# Designing a small helical binder against an archease-domain protein

Our target is an archease domain-containing protein from Nitrosopumilales, an order of archaea. Archeases are best known as helpers of the enzyme that joins RNA ends during tRNA maturation.

Target sequence: MSYKFLDHATDAIIEITAKDIKEAFALAAEAEINLTLDQDKVEEKGKMDFNANGKDLRYLLFSWLEEIPFLLITEGFAIKRIEFNIEENDGYTIKATAYGEPLDVQKHNFKVEIKAPTFYDMEIRTNGKVYMRFLLDL

Starting binder, a 70-residue minibinder: SKKEKRKRVAKLKKRYYELKAIKTKAMEEVDKLKEQNKDTKKVEKIVEEIKIISQKMMLIMKYLRKMVQQ

A model of the two together, with the target as the first chain:
């Protein structure tokens, strides 16, 4: 008789480099989408509007990272593409539209359920190119 | 009925976003107190409240998932 420990990742750490904040947030959303399903398999048959906000970029990112799994998992809306704008006016807001279709586990190759983002070891640097790192609880 | 299900879904989504806003305000208060090196007992209490809010939000998400994806 024998036993062994299998590797089991309960968290995802995403690291991003981008030319600006908008590209960084787009890449963050794509990371969550592709962690959950195969984005390439999604078709644009409908759309859903959503928003994010925060007093600073860290809070904005946390809010953004909460909204994507809400659409994917809670609403069951597979996302192909997101159009959004970031506005700064005493804090930040994002107004966004996700384009996609109802989630199909087999068609989209559903992989993992994201439970929540965290502030743990979250880093955003904006001097020059944008660096972003965050942890998702799976 | 389909209409009543949609009303329940809308009510639960509203509650989810209310809790999200409350959680955000609580997290901001923790940051402020930590930045000022103030009152660790108050910080611990608010952190516990944040955990409770997060649990409520996760329960709402689970219920919404069942209602939306059935």
């Amino acid at each position: 008789m024998s036993y062994k420990f299998l590797d089991h990742a309960t968290d995802a750490i995403i690291e991003i480099t981008a030319k600006d904040i908008k590209e960084a947030f787009a890449l963050a959303a794509e990371a969550e989408i592709n962690l959950t399903l195969d984005q390439d398999k999604v078709e644009e048959k409908g759309k859903m509007d959503f928003n994010a906000n925060g007093k600073d970029l860290r809070y904005l990112l946390f809010s953004w990272l909460e909204e994507i799994p809400f659409l994917l998992i809670t609403e069951g809306f597979a996302i192909k593409r997101i159009e959004f704008n970031i506005e700064e006016n005493d804090g930040y807001t994002i107004k966004a539209t996700a384009y996609g279709e109802p989630l199909d586990v087999q068609k989209h190759n559903f992989k993992v359920e994201i439970k929540a983002p965290t502030f743990y070891d979250m880093e955003i640097r904006t001097n020059g190119k944008v660096y972003m790192r965050f942890l998702l609880d799976l | 009925s389909k209409k009543e299900k949609r009303k329940r879904v809308a009510k639960l989504k509203k509650r989810y976003y209310e809790l999200k806003a409350i959680k955000t305000k609580a997290m901001e208060e923790v940051d402020k107190l930590k930045e000022q090196n103030k009152d660790t007992k108050k910080v611990e209490k608010i952190v516990e409240e944040i955990k409770i809010i997060s649990q409520k939000m996760m329960l709402i998400m689970k219920y919404l998932r069942k209602m939306v994806q059935q």

The site centres on a helical stretch of the target, from Tyr59 to Glu75. It offers greasy and aromatic side chains (Tyr59, Phe62, Phe70, Ile73) beside acidic ones (Glu66, Glu67, Glu75), with Lys55 at one edge. Two binder helices lie against it. Helix 1 brings Lys13, Tyr16, Tyr17, Lys20, Lys23, Thr24, Met27, Glu28 and Asp31; helix 2 brings Met61, Leu64, Arg65, Val68 and Gln69.

All structures and outcomes here are computed, not measured. Each round changes the baseline, the best design up to that point.

## 1. Y17M and E28M

We change two helix 1 residues together, Y17M and E28M, and the pair is expected to hurt badly. The baseline stays. Before the change, the binder's Tyr17 hydrogen-bonds to and packs against the target's Glu67, while Glu28 packs on Lys55 and Tyr59 and makes a backbone hydrogen bond to Tyr59. Afterwards the model cannot place the binder with confidence. Methionine has neither the ring nor the hydroxyl of tyrosine, which may matter at 17, but this round cannot separate the two changes.

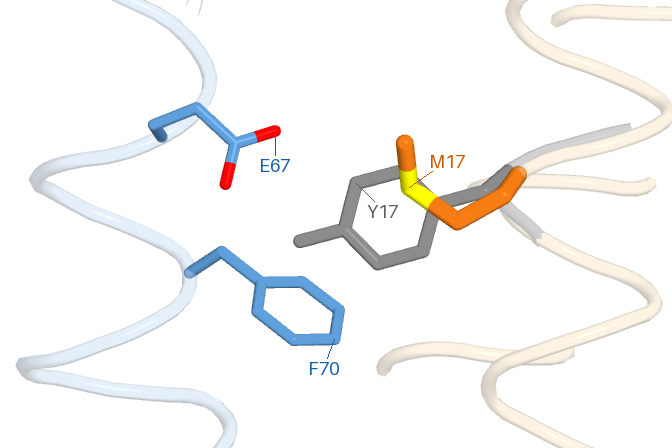
Y17M in close-up, laid onto the earlier design's pose, with the old side chain gray, the new one orange and the target's Glu67 and Phe70 blue. Each close-up shows one of several predicted models, with close polar atoms joined by dashes; the text counts only contacts that most of the models share.

## 2. E28M and V68R

E28M returns, now with V68R near the end of helix 2. By the model, this design is about as likely to bind as the baseline, which we keep. Met28 still packs on the target's Lys55 and Tyr59 but loses the backbone hydrogen bond. Arg68 reaches the backbone of Ile73 and Thr74 and packs on Glu75 and Gly76, where Val68 touched only Glu75. Meanwhile the binder's Gln69 lets go of Ile73 and Gly76, so the gains and losses may simply cancel. Since E28M is tolerated in this company, suspicion for round 1 leans towards Y17M.

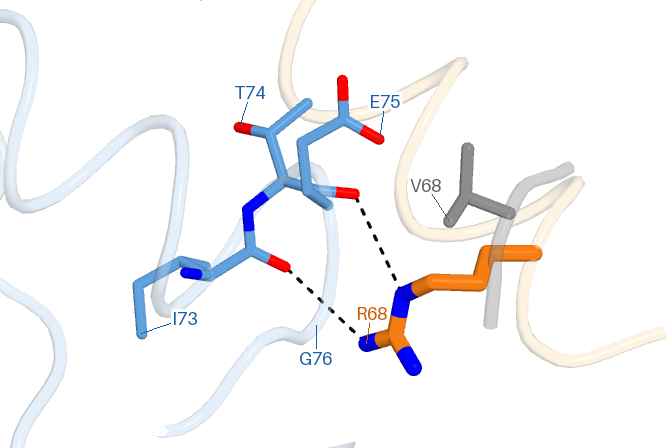
V68R in close-up, with the target's Ile73, Thr74, Glu75 and Gly76.

## 3. E28Y

Position 28 again, this time alone: E28Y. The modelled interface improves, and this design becomes the baseline. Tyr28 keeps the packing on the target's Lys55 and Tyr59, and its side chain now hydrogen-bonds to the backbone of Lys55. The price is the old backbone hydrogen bond to Tyr59 and the packing of the binder's Thr24 on that same residue. A plausible reason for the gain is that tyrosine offers a broad aromatic face to Tyr59 while keeping a polar group.

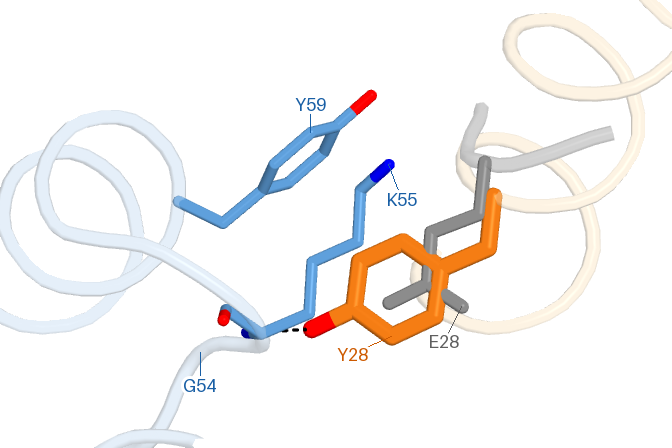
E28Y in close-up, with the target's Gly54, Lys55 and Tyr59.

## 4. M27H

Next door, we try M27H. It is expected to help, and we carry it forward. The backbone hydrogen bond to the target's Tyr59 survives, as does packing on Tyr59 and Phe119, though contact with Phe62 goes. Elsewhere, the binder's Lys13 and Met58 now pack on Phe70, and Lys62 pairs with Glu113. In exchange, Leu64 leaves Phe70 and Thr74, and Arg65 leaves Ile73. The contacts at position 27 alone do not explain the improvement; it may owe something to this wider resettling.

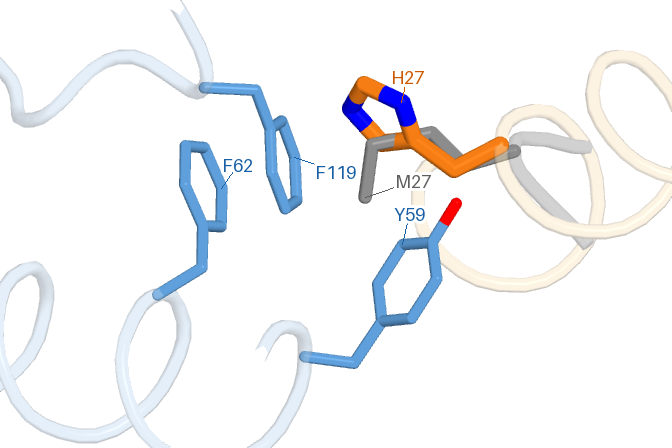
M27H in close-up, with the target's Tyr59, Phe62 and Phe119.

## 5. Y17R and M58Q

One change on each helix: Y17R and M58Q. By the model, the result is far less likely to bind, and the baseline stands. Tyr17 had been bonded to the target's Glu67 and packed on Glu67 and Phe70; Arg17 only hovers near them. Met58 had packed on Phe70 and Thr74, whereas Gln58 sits loosely by Lys115 and Ala116. The whole binder shifts, and a few new contacts from Lys23, Leu64 and Arg65 do not rescue it. Both changes put polar groups where there was packing around Phe70, a likely cost, but we cannot apportion the damage.

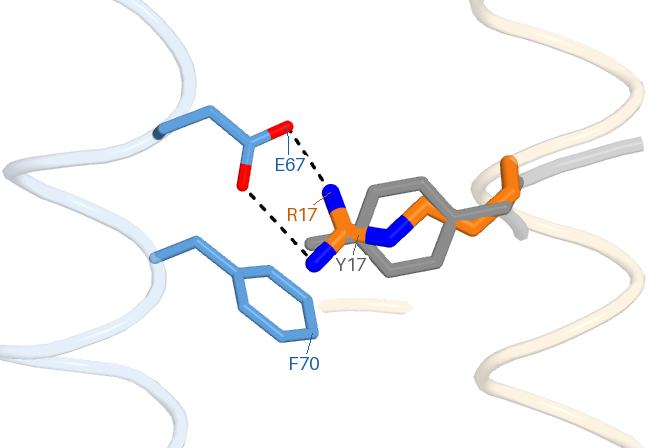
Y17R in close-up, with the target's Glu67 and Phe70.

## 6. K13R and K23I

Two helix 1 lysines change here, K13R and K23I, and the modelled interface deteriorates severely. We do not keep the pair. In the baseline, Lys13 packs on the target's Phe70 and forms a salt bridge with Glu75, while Lys23 forms one with Glu66. Now no placement is trustworthy. Arginine keeps the positive charge at 13, but isoleucine cannot pair with Glu66, so K23I looks the more suspicious of the two. That remains a guess until one is tested alone.

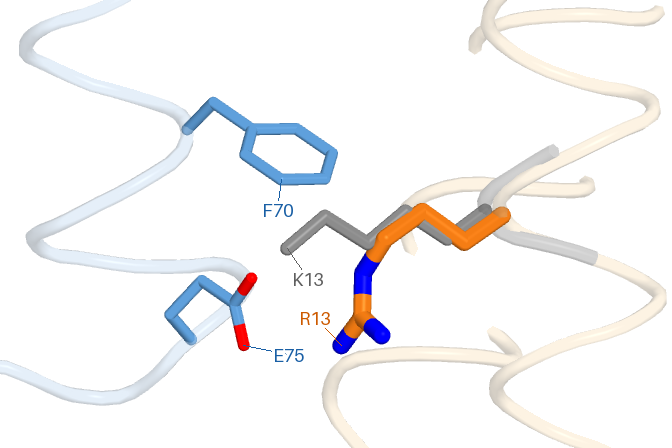
K13R in close-up, laid onto the earlier design's pose, with the target's Phe70 and Glu75.

## 7. Y16E

A single change, Y16E, is expected to hurt a great deal, so the baseline is untouched. Tyr16 packs on the target's Phe70, and with glutamate there the model finds no pose it trusts. The likely reason is that glutamate swaps an aromatic ring for a charge beside an aromatic partner.

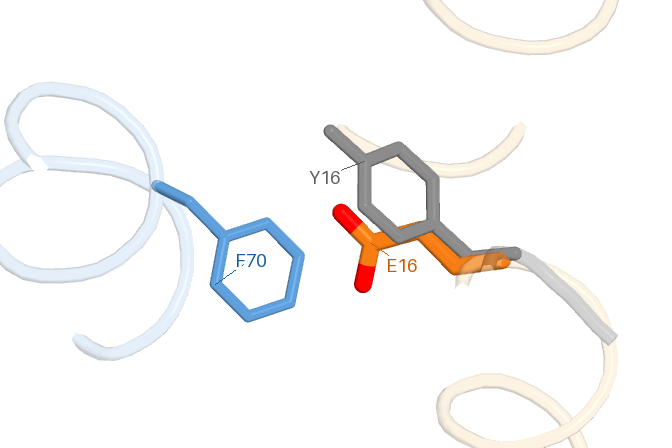
Y16E in close-up, laid onto the earlier design's pose, with the target's Phe70.

## 8. Q55E

On helix 2 we make Q55E, a small edit on paper. Its predicted effect is not small: the design is much less likely to bind, by the model, and we set it aside. Gln55 was only grazing the target's Lys115 and Ala116, and Glu55 holds no steady contact at all. Around it, Lys13 and Met58 of the binder lose Phe70, and Lys62 loses Glu113, while Lys20 gains Ser63 and Leu64 gains Phe70. Charge does not explain this, since an acid near Lys115 might have been welcome. The contacts leave the size of the drop unexplained.

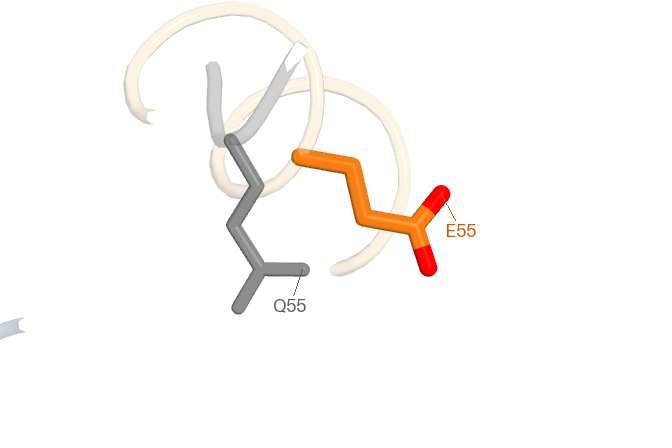
Q55E in close-up, with the old binder laid onto the new pose and no target residue close enough to be drawn.

## 9. K13A

Back on helix 1, K13A strips one side chain to a stub. The modelled interface deteriorates sharply, and the baseline stays. Lys13 had both packed on the target's Phe70 and paired with Glu75; with alanine, confidence in the pose disappears. Alanine is too short to reach as lysine does and has no charge to offer Glu75, which probably accounts for the loss.

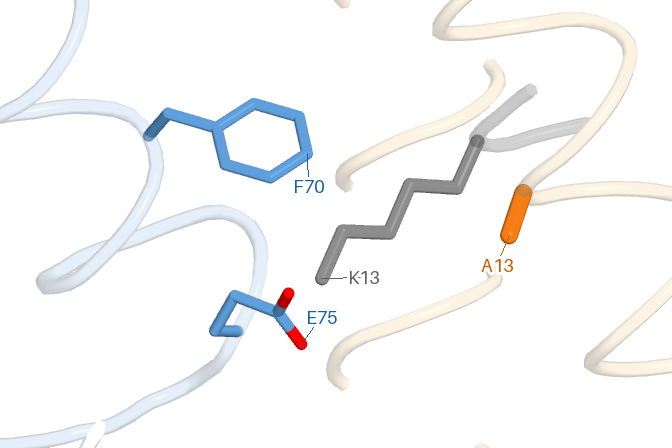
K13A in close-up, laid onto the earlier design's pose, with the target's Phe70 and Glu75.

## 10. Y16L

Position 16 gets a greasy residue this time: Y16L. It too is expected to hurt badly, and it is not carried forward. The contact at stake is again Tyr16 on the target's Phe70, and again no reliable pose emerges. Leucine is hydrophobic, so greasiness alone does not seem to be enough here. Taken with Y16E, this suggests that the aromatic ring is what matters.

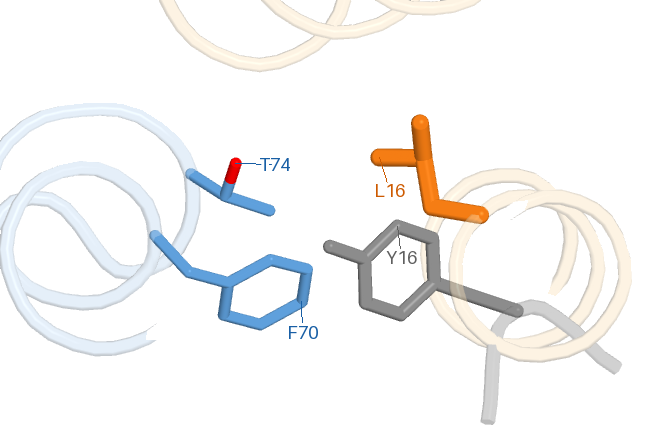
Y16L in close-up, with the target's Phe70 and Thr74.

## 11. K13R

Now K13R by itself. The model sees hardly any difference from the baseline, which we retain. Arg13 keeps the salt bridge with the target's Glu75 but gives up packing on Phe70. The pose shifts: the binder's Lys20 gains Ser63 and Leu64 gains Phe70, while Met58 loses Phe70, Lys62 loses Glu113 and Arg65 stops packing on Glu75. Beside the failure of alanine, this suggests that a long, positive side chain is the main need at 13. It also strengthens the case against K23I in round 6, though the two changes could still have interacted.

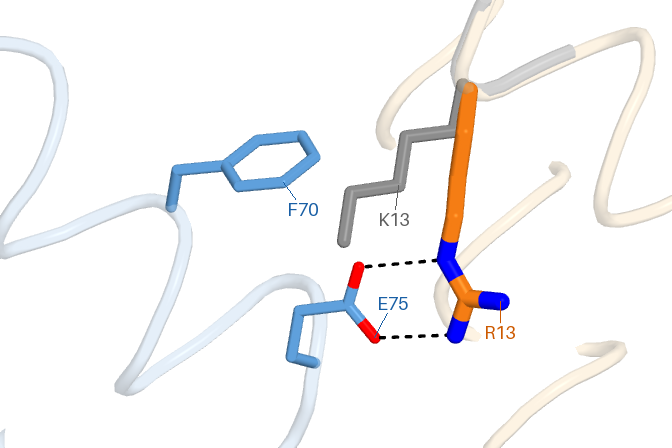
K13R in close-up, with the target's Phe70 and Glu75.

## 12. H27M and D31E

We pair H27M, which restores the original residue, with D31E. The design is less likely to bind, by the model, and the baseline holds. Met27 keeps its backbone hydrogen bond and regains the target's Phe62. Glu31 keeps Asp31's salt bridge with Lys55 and its contacts with Tyr59, but now sits close to Asp56, a like charge that may well be unwelcome. Farther off, Lys13 and Met58 lose Phe70 and Lys62 loses Glu113. Which change does the harm is not yet clear.

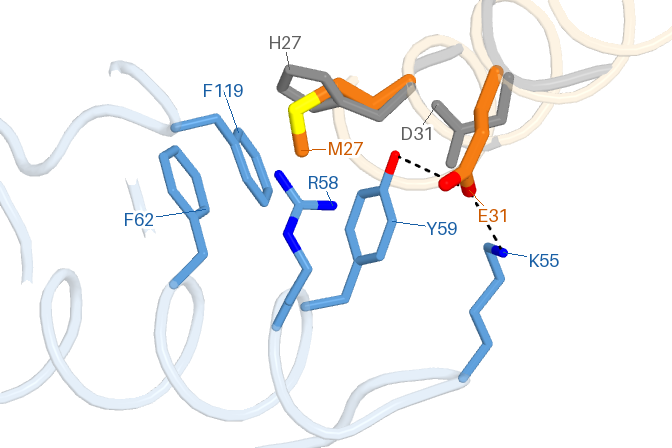
H27M and D31E in close-up, with the target's Lys55, Arg58, Tyr59, Phe62 and Phe119.

## 13. D31E

So we take D31E alone, and it is expected to hurt badly, more than the pair did. The baseline remains. The salt bridge with the target's Lys55 persists, but the hydrogen bond and packing on Tyr59 are gone, the pose shifts, and Asp56 is again close by. The extra length of glutamate probably brings its charge too near that aspartate. D31E is therefore harmful by itself; why H27M softens the blow, the contacts do not say.

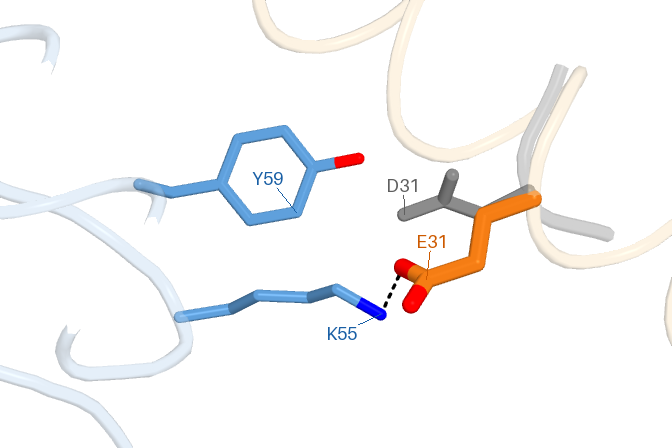
D31E in close-up, with the target's Lys55 and Tyr59.

## 14. D31K

The same position with its charge reversed: D31K. The modelled interface falls apart, and we leave the baseline alone. Asp31 pairs with the target's Lys55 and both bonds to and packs on Tyr59; with lysine, no confident placement is left. Two positive charges facing each other at 31 and Lys55 would be expected to repel.

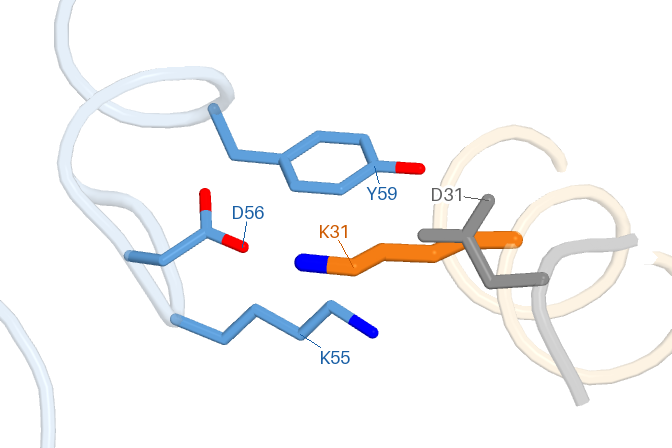
D31K in close-up, laid onto the earlier design's pose, with the target's Lys55, Asp56 and Tyr59.

## 15. K23Y and R65H

One change per helix, K23Y and R65H, leaves a design much less likely to bind, by the model. It is dropped. Lys23 had its salt bridge with the target's Glu66, and Arg65 packed on and paired with Glu75. Neither arrangement can be relied on now. Tyrosine is uncharged and histidine is shorter and often neutral, so both acidic partners may be left poorly matched. The shares of blame stay unknown.

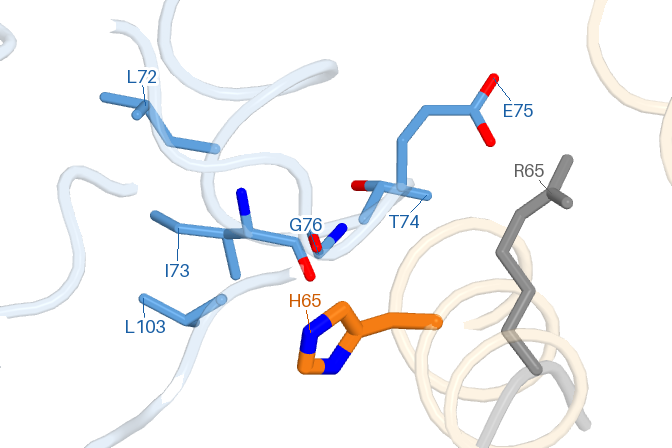
R65H in close-up, laid onto the earlier design's pose, with the target's Leu72, Ile73, Thr74, Glu75, Gly76 and Leu103.

## 16. Y16W and K62L

Again one change per helix: Y16W and K62L. Together they are expected to help, and they form the new baseline. Trp16 still packs on the target's Phe70 and adds Glu66. Leu62 trades the salt bridge with Glu113 for packing on Ile73 and Phe110. Some polar contacts disappear, including Lys20 with Glu67 and Asp31 with Lys55, while Lys23 reaches Phe62, Thr24 reaches Tyr59 and Lys51 reaches Ala116. More greasy and aromatic surface against a greasy patch is a reasonable explanation, but the two changes are not separated.

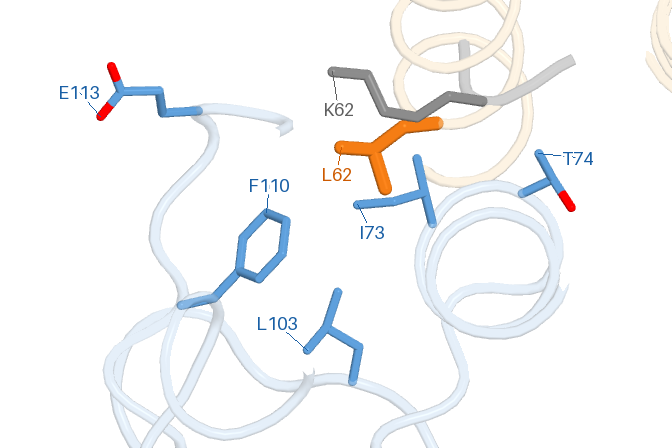
K62L in close-up, with the target's Ile73, Thr74, Leu103, Phe110 and Glu113.

## 17. Y17R

Y17R comes back without M58Q, and the modelled interface still deteriorates, though less drastically than in round 5. The baseline stays. Arg17 now forms a true salt bridge with the target's Glu67, yet the packing on Glu67 and Phe70 is lost, and the binder's Met58 loses Phe70 and Thr74. Lys13 and Lys20 pick up some contacts in return. A good charge match seems not to make up for the missing aromatic ring.

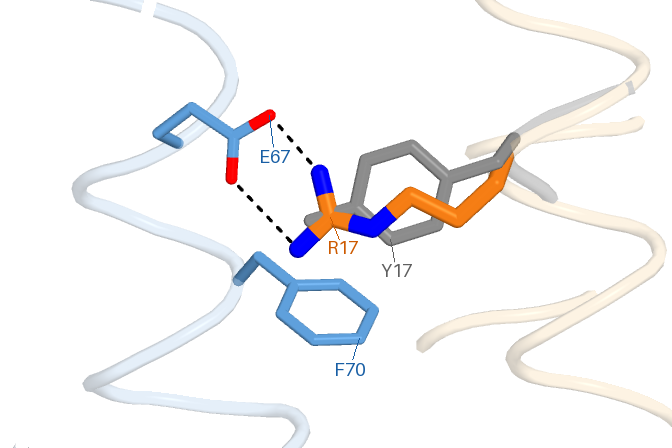
Y17R in close-up, with the target's Glu67 and Phe70.

## The final design

The best design carries Y16W, M27H, E28Y and K62L. It is predicted to be far more likely to bind than the starting binder, with a confident modelled interface.

Final binder sequence: SKKEKRKRVAKLKKRWYELKAIKTKAHYEVDKLKEQNKDTKKVEKIVEEIKIISQKMMLIMLYLRKMVQQ

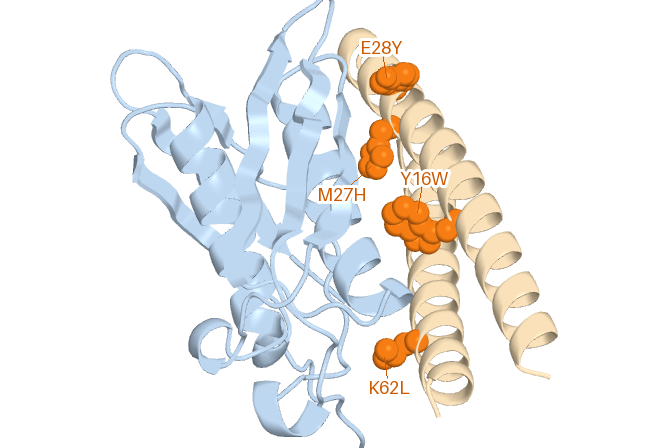
The whole final complex, with the target pale blue, the binder pale orange and the side chains that differ from the start shown as orange spheres.

## What this target wants from a binder

The predictions favor a first helix that alternates aromatic and charged contacts. Around the target's Phe70, position 16 wants an aromatic ring: tyrosine works, tryptophan does well alongside K62L, and leucine and glutamate fail. Position 17 favors tyrosine, which packs and hydrogen-bonds at once; arginine is worse even with its salt bridge to Glu67.

The acidic residues call for positive partners. Position 13 needs lysine or arginine opposite Glu75, not alanine. Lysine at 23, opposite Glu66, and arginine at 65, opposite Glu75, also look worth keeping, though they were replaced only in pairs.

Near Tyr59, position 28 favors tyrosine over glutamate, and histidine at 27 improves on methionine for reasons the contacts leave open. Position 31 wants aspartate specifically: glutamate crowds Asp56, and lysine faces Lys55.

On helix 2, the predictions favor greasy side chains at 58 and 62, facing Phe70, Ile73 and Phe110, although each was tested only with a partner change. Glutamine at 55 is best left alone. Position 68 looks more forgiving, at least in the early baseline.

Above all, avoid removing aromatic rings near Phe70, removing positive charge opposite the glutamates, or placing the wrong charge beside Lys55 and Asp56.